Q: The target is UPF0225 protein FHX52_1342 from Actinomycetes: MTLGGGSRVVPEGELCPCDSTLPYAACCGPLVAGERLASTAEQLMRSRYTAYAVGEALHGWRTWHPATRPERVTPDPATTWTGLTVLRVEGGGEDDETGVVEFVARWREPSAGRGARTGELHEVSRFGRRAGRWLYVDGDVG

The starting nanobody, numbered sequentially along its chain, is: DVQLQASGGGSVQAGGSLRLSCVASQNISSRYPMGWYRQVPGSQRERVALIHKDSPDYAGSVEGRFTISRDNAKNSIYLQMNNLKPEDSAVYYCRAATLPAYWGQGTQVTVSS

The predicted pose of the binder on its target:
């Protein structure tokens, strides 16, 4: 499969793209693979970031609240996600029904003949629990 | 939610001009990279032009003919397409570089010989 947005295989010992400092296999890997559900809103948010960073858009779609999700998630061939910093977490714990995660995601866009551009995405994301599962609801990009 | 509304497509003879518009919600056109992509049936979407903080970038095939611009007051970006050629015919999409990227609905551009 050609990406655009093709998946990459993350070596088992590699650190997680979400910058948690844990190995991928001990952090987002099982969630992206669908082997485990997120216990907290922050864990879900990190796994969604990681899924987009490694080209696993289906994880993003499957963990999006049905009331707000788009019909499909289309890969972005121009954007490489290069890092994540979680700024604030409100609620979203194992016993909560809602949560908010504020973060900055760093990106790079290669450009033919002009070299790469870099920048940041800042979002305050809202999460809700539905039938025991954390789901992304929406966010303020800003 | 990010919402993008693209418009301005149409039919034009080779050598003609069109101007595409894309209105974005949530003020994202001023804060995040925006761009135009195009797609013909059976192919991957192809980058046409990007803009971030008034710094444009163009695919080689359109450089010198197309100009991307931004109007922050209207939360909009534009693509002025001059000297259009039949190979420019495609569905054109507006994109915001959010996580995940958001795409507008396409607008058809058709350039006849």
């Amino acid at each position: 499969m050609t990406l655009g947005g093709g998946s990459r295989v993350v070596p088992e010992g590699e650190l997680c793209p979400c910058d948690s400092t844990l190995p991928y296999a001990a952090c987002c890997g099982p969630l992206v693979a669908g082997e485990r559900l997120a216990s907290t809103a922050e864990q879900l948010m990190r796994s969604r970031y990681t899924a987009y960073a490694v080209g696993e858009a289906l994880h993003g779609w499957r963990t999006w609240h049905p009331a707000t999700r788009p019909e499909r998630v289309t890969p972005d061939p121009a954007t490489t996600w290069t890092g994540l910093t979680v700024l604030r977490v409100e609620g979203g714990g194992e016993d909560d029904e809602t949560g908010v995660v504020e973060f900055v995601a760093r990106w790079r866009e290669p450009s033919a003949g002009r070299g790469a551009r870099t920048g940041e995405l800042h979002e305050v994301s809202r999460f809700g629990r539905r039938a025991g599962r954390w789901l992304y609801v929406d966010g303020d990009v800003g | 939610d990010v919402q993008l509304q693209a418009s301005g497509g149409g039919s034009v003879q080779a050598g003609g001009s069109l101007r595409l518009s894309c209105v974005a919600s949530q003020n994202i056109s001023s804060r995040y990279p925006m761009g135009w992509y195009r797609q013909v049936p059976g192919s991957q979407r192809e980058r046409v032009a990007l803009i971030h903080k008034d710094s444009p970038d163009y695919a080689g095939s359109v450089e010198g003919r197309f100009t991307i611009s931004r109007d922050n007051a209207k939360n909009s970006i534009y693509l002025q397409m001059n000297n259009l050629k039949p190979e420019d015919s495609a569905v054109y999409y507006c994109r915001a570089a959010t996580l995940p990227a958001y795409w507008g609905q396409g607008t058809q551009v058709t350039v006849s010989s």

A: All structures and binding effects here are computed, not measured.

Q: The binder's Leu99, in CDR3, nestles among target Tyr49, Tyr52, Trp81 and Phe103. Would Leu99 to Phe beat the starting design at binding?

A: Probably not; it is predicted to fall far short. No reliable binding arrangement emerges, perhaps because this aromatic pocket cannot fit another ring.

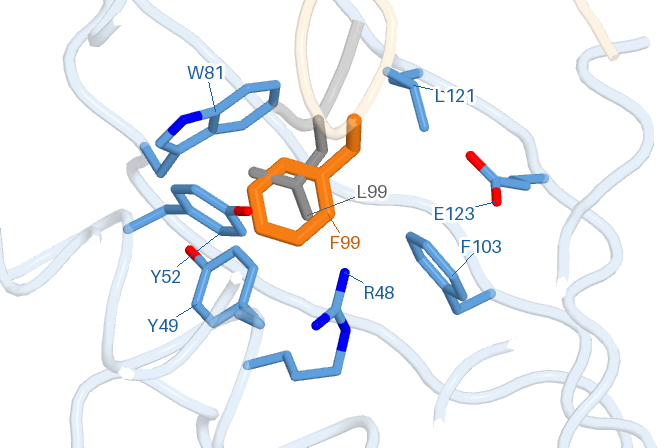
Leu99 to Phe near target Tyr49, Tyr52, Trp81 and Phe103, with the old side chain gray, the new one orange and target residues blue. In every panel, a dashed line is a polar contact in that particular model; the text follows the consensus of the predictions, so the two can differ.

Q: Binder Asp57, in CDR2, grazes target Ser111, Ala112 and Arg117. Is Asp57 to Ser harmful or helpful?

A: Very harmful, the prediction suggests, and the docking becomes uncertain. Such light contacts hardly explain that, though a negative charge near Arg117 may matter.

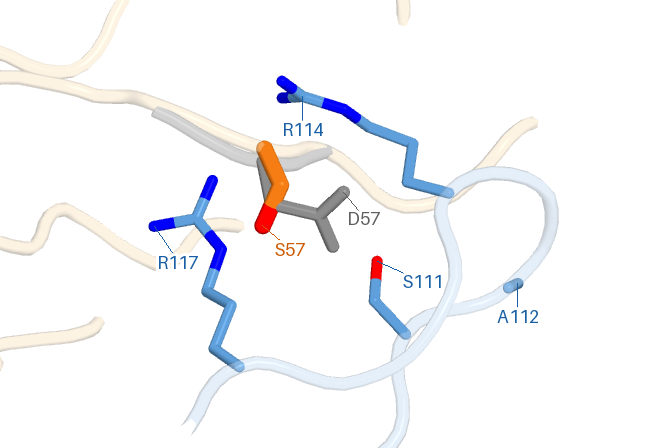
Asp57 to Ser, overlaid on the earlier pose, near target Ser111, Ala112 and Arg117.

Q: Binder Arg95, in CDR3, forms salt bridges with target Asp76 and Glu109 and a hydrogen bond with Thr79. How does Arg95 to Asn affect binding strength?

A: Predicted strength decreases, with no dependable pose. Short, neutral asparagine presumably cannot bridge those acids.

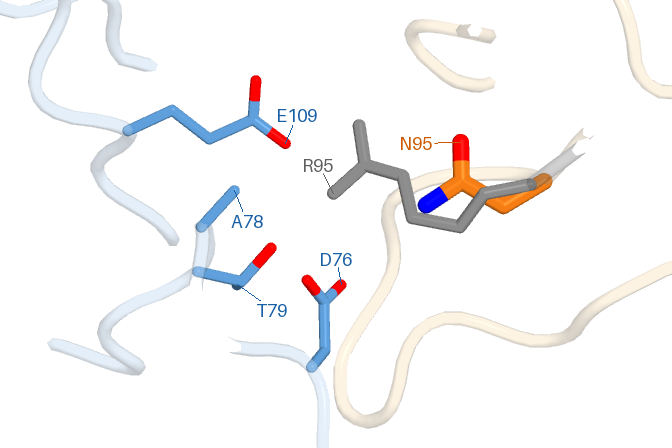
Arg95 to Asn, overlaid on the earlier pose, near target Asp76, Thr79 and Glu109.

Q: Binder Ile28, in CDR1, only brushes target Val141. What verdict would you give Ile28 to Val?

A: Neutral; predicted binding is about flat, so isoleucine stays. Valine makes no lasting contact, but there was apparently little to lose.

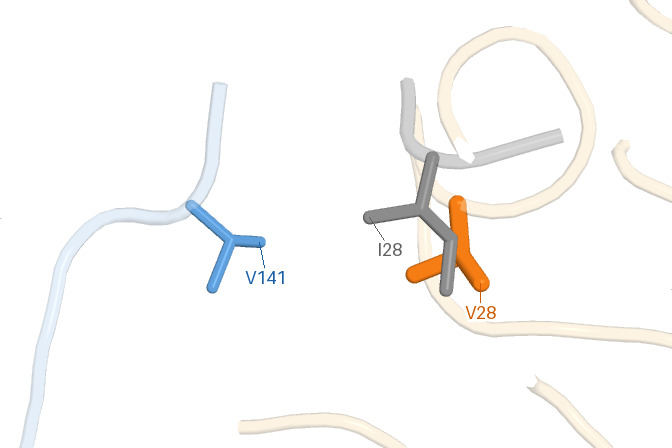
Ile28 to Val near target Val141.

Q: Binder Thr98, in CDR3, rests against target Leu121. If Thr98 to Ile were built, would it beat the running best?

A: Probably not; it is expected to bind far more weakly, and its placement is unclear. Leu121 is a hydrophobic neighbour, but the extra bulk may disturb the loop.

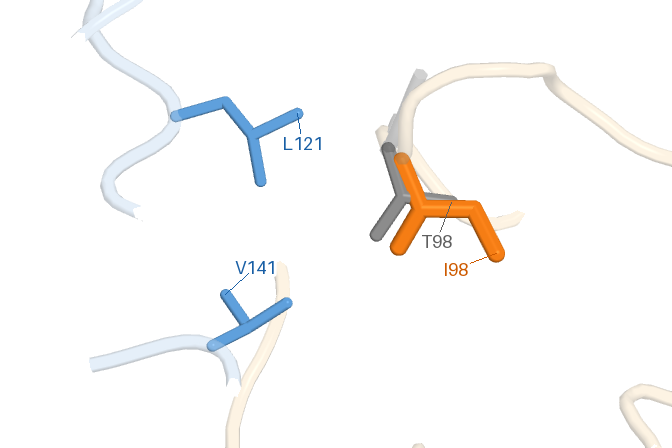
Thr98 to Ile near target Leu121 and Val141.

Q: Binder Tyr32, in CDR1, lies against target Leu121 and Val141. Does Tyr32 to Phe help or harm?

A: It does great harm to predicted binding, leaving no trustworthy pose. Only a hydroxyl is removed, and tyrosine's contacts don't explain the loss.

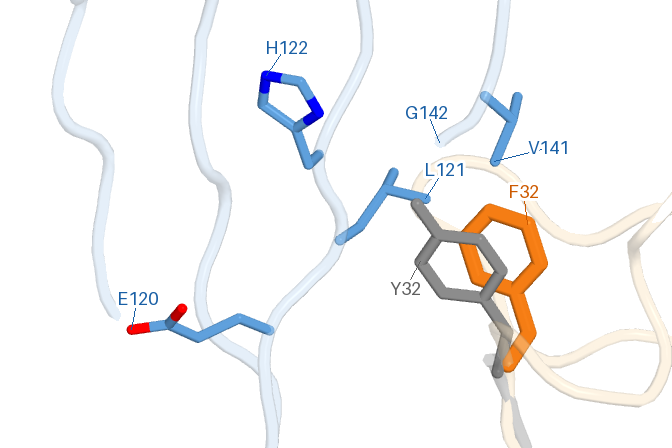
Tyr32 to Phe, overlaid on the earlier pose, near target Leu121 and Val141.

Q: Binder His52, in CDR2, leans on target Trp107. What is the impact of His52 to Gln?

A: Computed binding strength drops sharply, and the complex is poorly defined. Flexible glutamine probably cannot replace a flat ring against tryptophan.

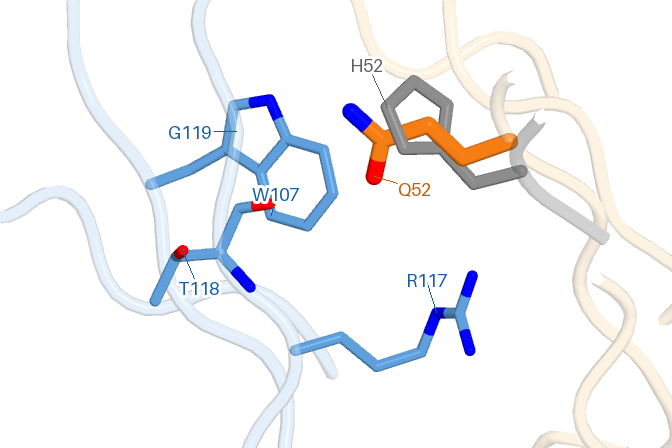
His52 to Gln near target Trp107.

Q: Back at binder Tyr32, beside target Leu121 and Val141, what is your verdict on Tyr32 to Trp?

A: Unfavourable; predicted binding goes down, without a convincing pose. The larger ring may be hard to accommodate.

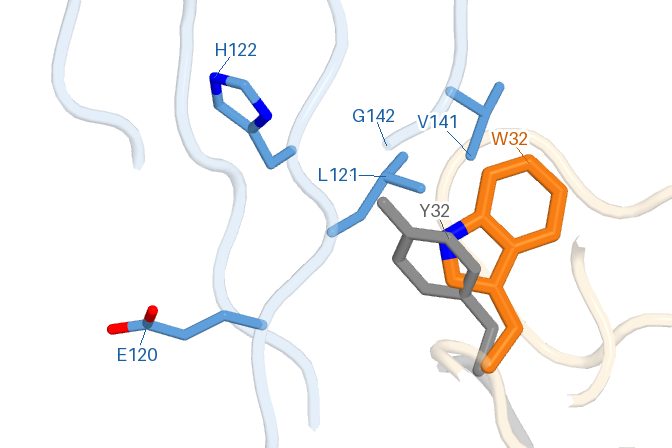
Tyr32 to Trp, overlaid on the earlier pose, near target Leu121 and Val141.

Q: Binder Asp57 still skims target Ser111, Ala112 and Arg117. Would Asp57 to Tyr outdo the running best?

A: Probably not; it is predicted to trail badly, with no settled position on the target. Small and large neutral replacements both suffer, suggesting that the carboxylate matters.

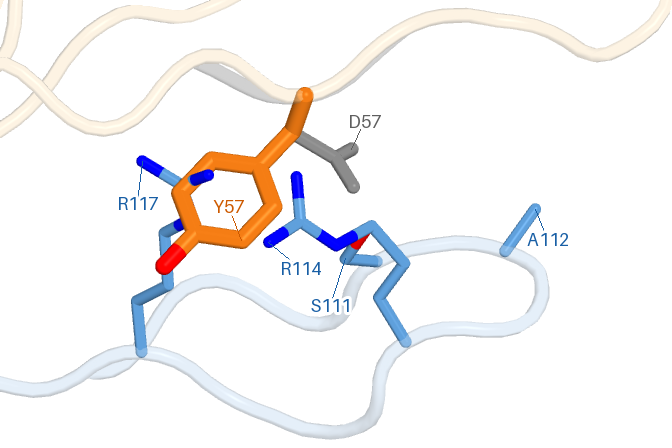
Asp57 to Tyr, overlaid on the earlier pose, near target Ser111, Ala112 and Arg117.

Q: Binder Pro33, in CDR1, sits against target Trp107. Is Pro33 to Asn harmful or helpful?

A: Very helpful, by prediction, and this design becomes the running best. Asparagine keeps the Trp107 contact and hydrogen-bonds to target Glu109 and Arg117, which proline cannot do; that likely drives the gain. The binder also shifts, bringing its Ser29 onto target Gly142, its Leu50 onto Arg117, and its framework Arg47 into a hydrogen bond with the Pro110 backbone.

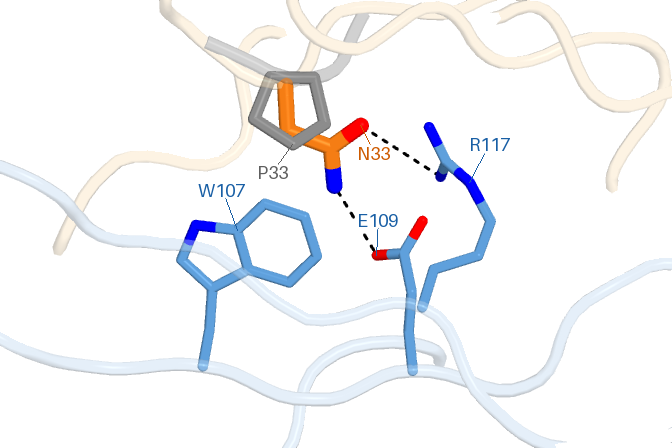
Pro33 to Asn near target Trp107, Glu109 and Arg117.

Q: Binder Ala59, in CDR2, lightly touches target Ala112. What does Ala59 to Leu do to binding strength?

A: Predicted strength is essentially unaffected, so alanine stays. Leucine merely skims target Ala112 and Gly113, probably burying little surface.

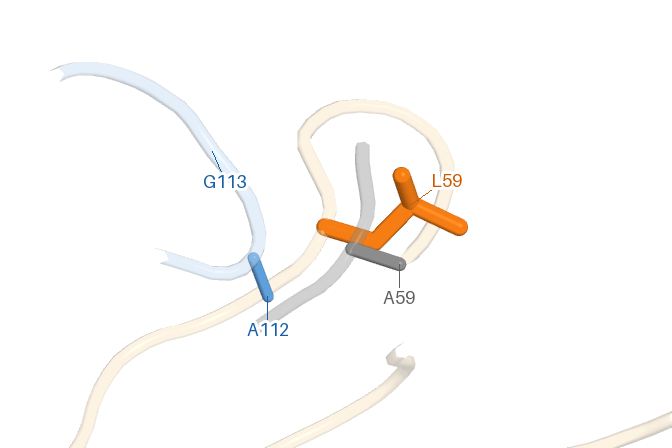
Ala59 to Leu near target Ala112 and Gly113.

Q: Binder Leu99 fills the pocket of target Tyr49, Tyr52, Trp81 and Phe103. How would you judge Leu99 to Pro?

A: Unfavourable; modelled binding declines. Proline touches target Tyr52, Trp81 and Leu121 but misses Tyr49 and Phe103. It seems too short for the pocket, where phenylalanine seemed too bulky.

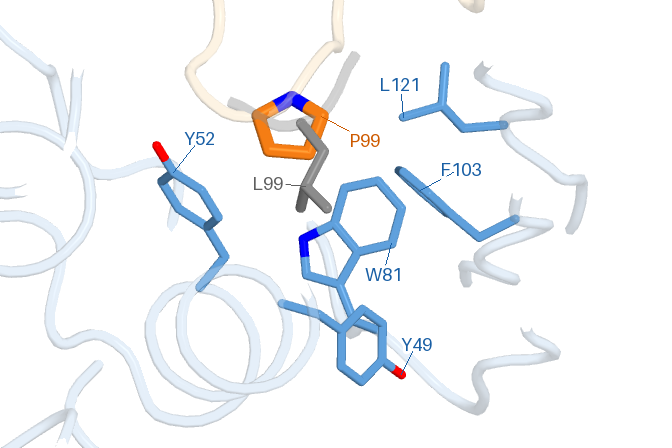
Leu99 to Pro near target Tyr49, Tyr52, Trp81, Phe103 and Leu121.

Q: Binder Ser29, in CDR1, contacts target Gly142. Assuming Ser29 to Glu were built, would it beat the running best?

A: Probably not; it is predicted to fall short. Glutamate only grazes target Val141 and Gly142, and binder Asn33 and Asp57 lose hydrogen bonds to target Arg117 and Ala112, respectively. The target chain ends at Gly142, whose terminal carboxylate may repel an acid.

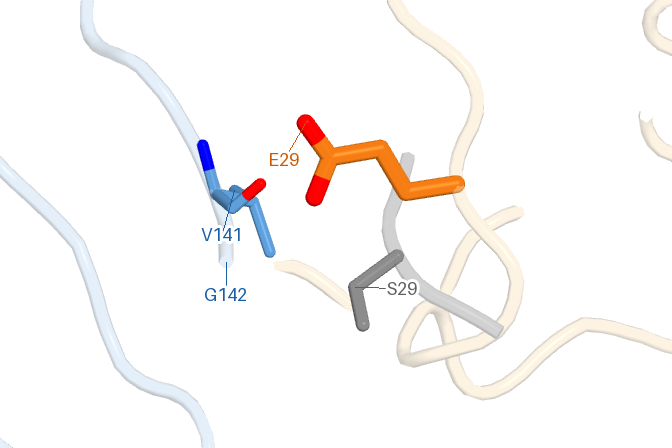
Ser29 to Glu near target Val141 and Gly142.

Q: Binder Tyr32 now lies against target Leu121, Val141 and Gly142. Is Tyr32 to Ser harmful or helpful?

A: Very helpful in the prediction, making this design the running best. Serine has no persistent target contact, but binder Asn27 and His52 gain hydrogen bonds to the backbone of target Gly139 and Glu120, respectively. Removing the ring, which phenylalanine and tryptophan did not do, may let the loops settle closer, although those variants lacked Asn33.

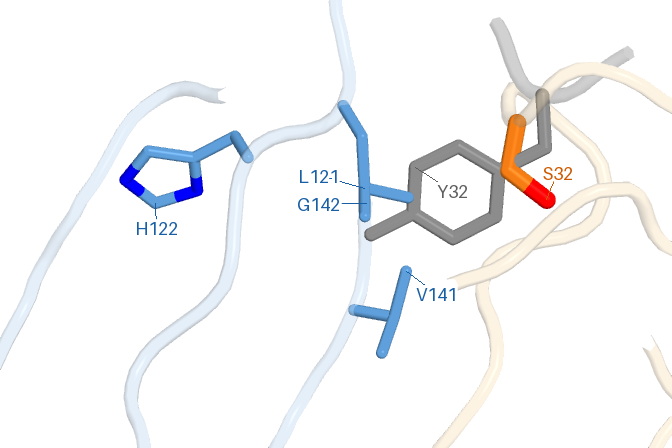
Tyr32 to Ser near target Leu121, Val141 and Gly142.

Q: Binder Pro100, in CDR3, meets target Tyr52, Trp64 and Val73. Identify the impact of Pro100 to Ile.

A: Predicted binding strength increases, and this design takes over as the running best. Isoleucine keeps those neighbours and reaches target Thr74 and Pro75, while binder Ala101 trades its contact with target Asp76 for a backbone hydrogen bond with Thr74. Fuller hydrophobic packing and a freer backbone plausibly both contribute.

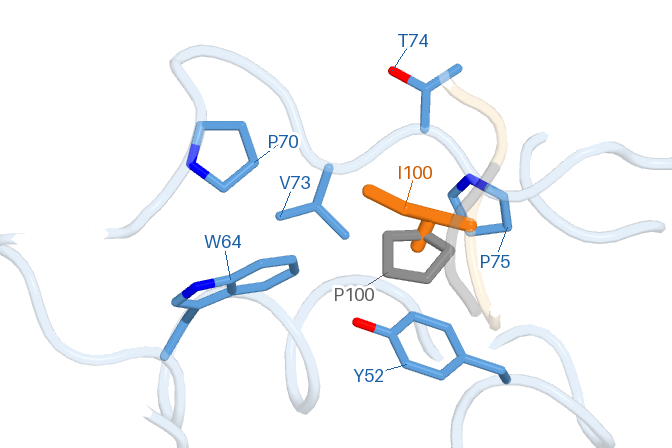
Pro100 to Ile near target Tyr52, Trp64, Val73, Thr74 and Pro75.

Q: Binder Thr98 now rests on target Val141. What verdict does Thr98 to Ile get in this setting?

A: Unfavourable; expected binding goes down. Isoleucine touches both Leu121 and Val141, but binder Asn27 and Ile28 lose their hold on Val141, and Leu99 loses target Tyr49. The added bulk seems to displace useful neighbours.

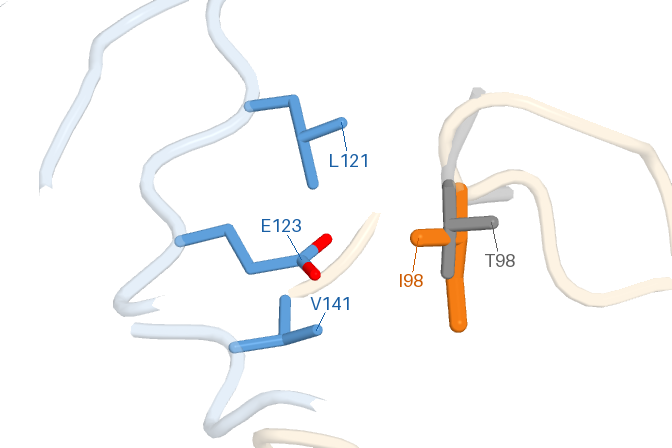
Thr98 to Ile near target Leu121 and Val141.

Q: Binder Arg95 still forms salt bridges with target Asp76 and Glu109. Would Arg95 to Val beat the running best?

A: Probably not; predicted binding is far weaker, and no credible pose remains. Like asparagine, valine presumably leaves both acids without their positive partner.

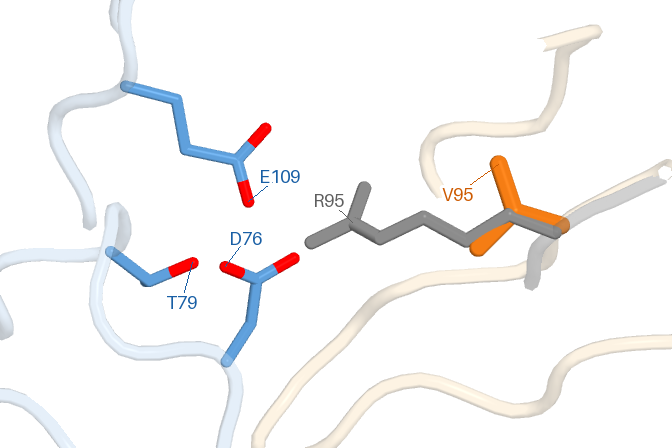
Arg95 to Val, overlaid on the earlier pose, near target Asp76 and Glu109.

Q: Which design is best overall?

A: The one carrying Pro33 to Asn, Tyr32 to Ser and Pro100 to Ile. It has a confidently modelled interface and is predicted to bind far better than the start.

Its sequence is: DVQLQASGGGSVQAGGSLRLSCVASQNISSRSNMGWYRQVPGSQRERVALIHKDSPDYAGSVEGRFTISRDNAKNSIYLQMNNLKPEDSAVYYCRAATLIAYWGQGTQVTVSS

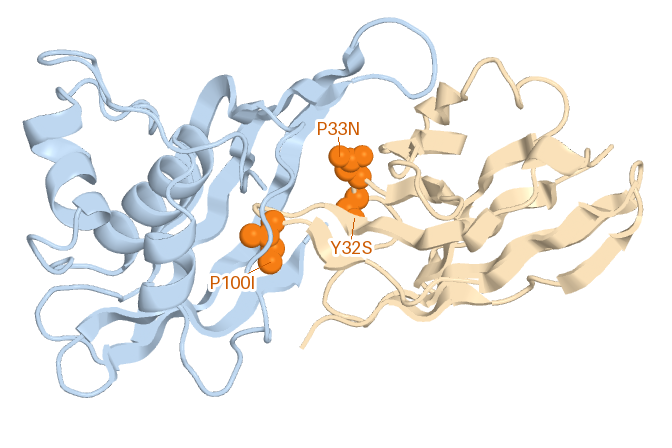
The whole final complex, with the target pale blue, the binder pale orange and side chains that differ from the start as orange spheres.

Q: What does this target want from a binder?

A: The predictions favour aliphatic side chains in its aromatic hollow: binder Leu99 against target Tyr49, Tyr52 and Trp81, and Ile100 against Tyr52, Trp64 and Val73. They favour a long, positive Arg95 between target Asp76 and Glu109. Around target Trp107, they prefer the ring of binder His52 and the amide of Asn33, which also hydrogen-bonds to Glu109 and Arg117. Binder Asp57 is worth keeping beside the target's Ser111 and Ala112.

Near the target's C-terminal end, small polar residues fare best at binder positions 29, 32 and 98, apparently leaving room for CDR1 to form backbone hydrogen bonds with Val141. The predictions argue against glutamate at 29, aromatic rings at 32, isoleucine at 98, phenylalanine or proline at 99, and removing the charge at 57 or 95.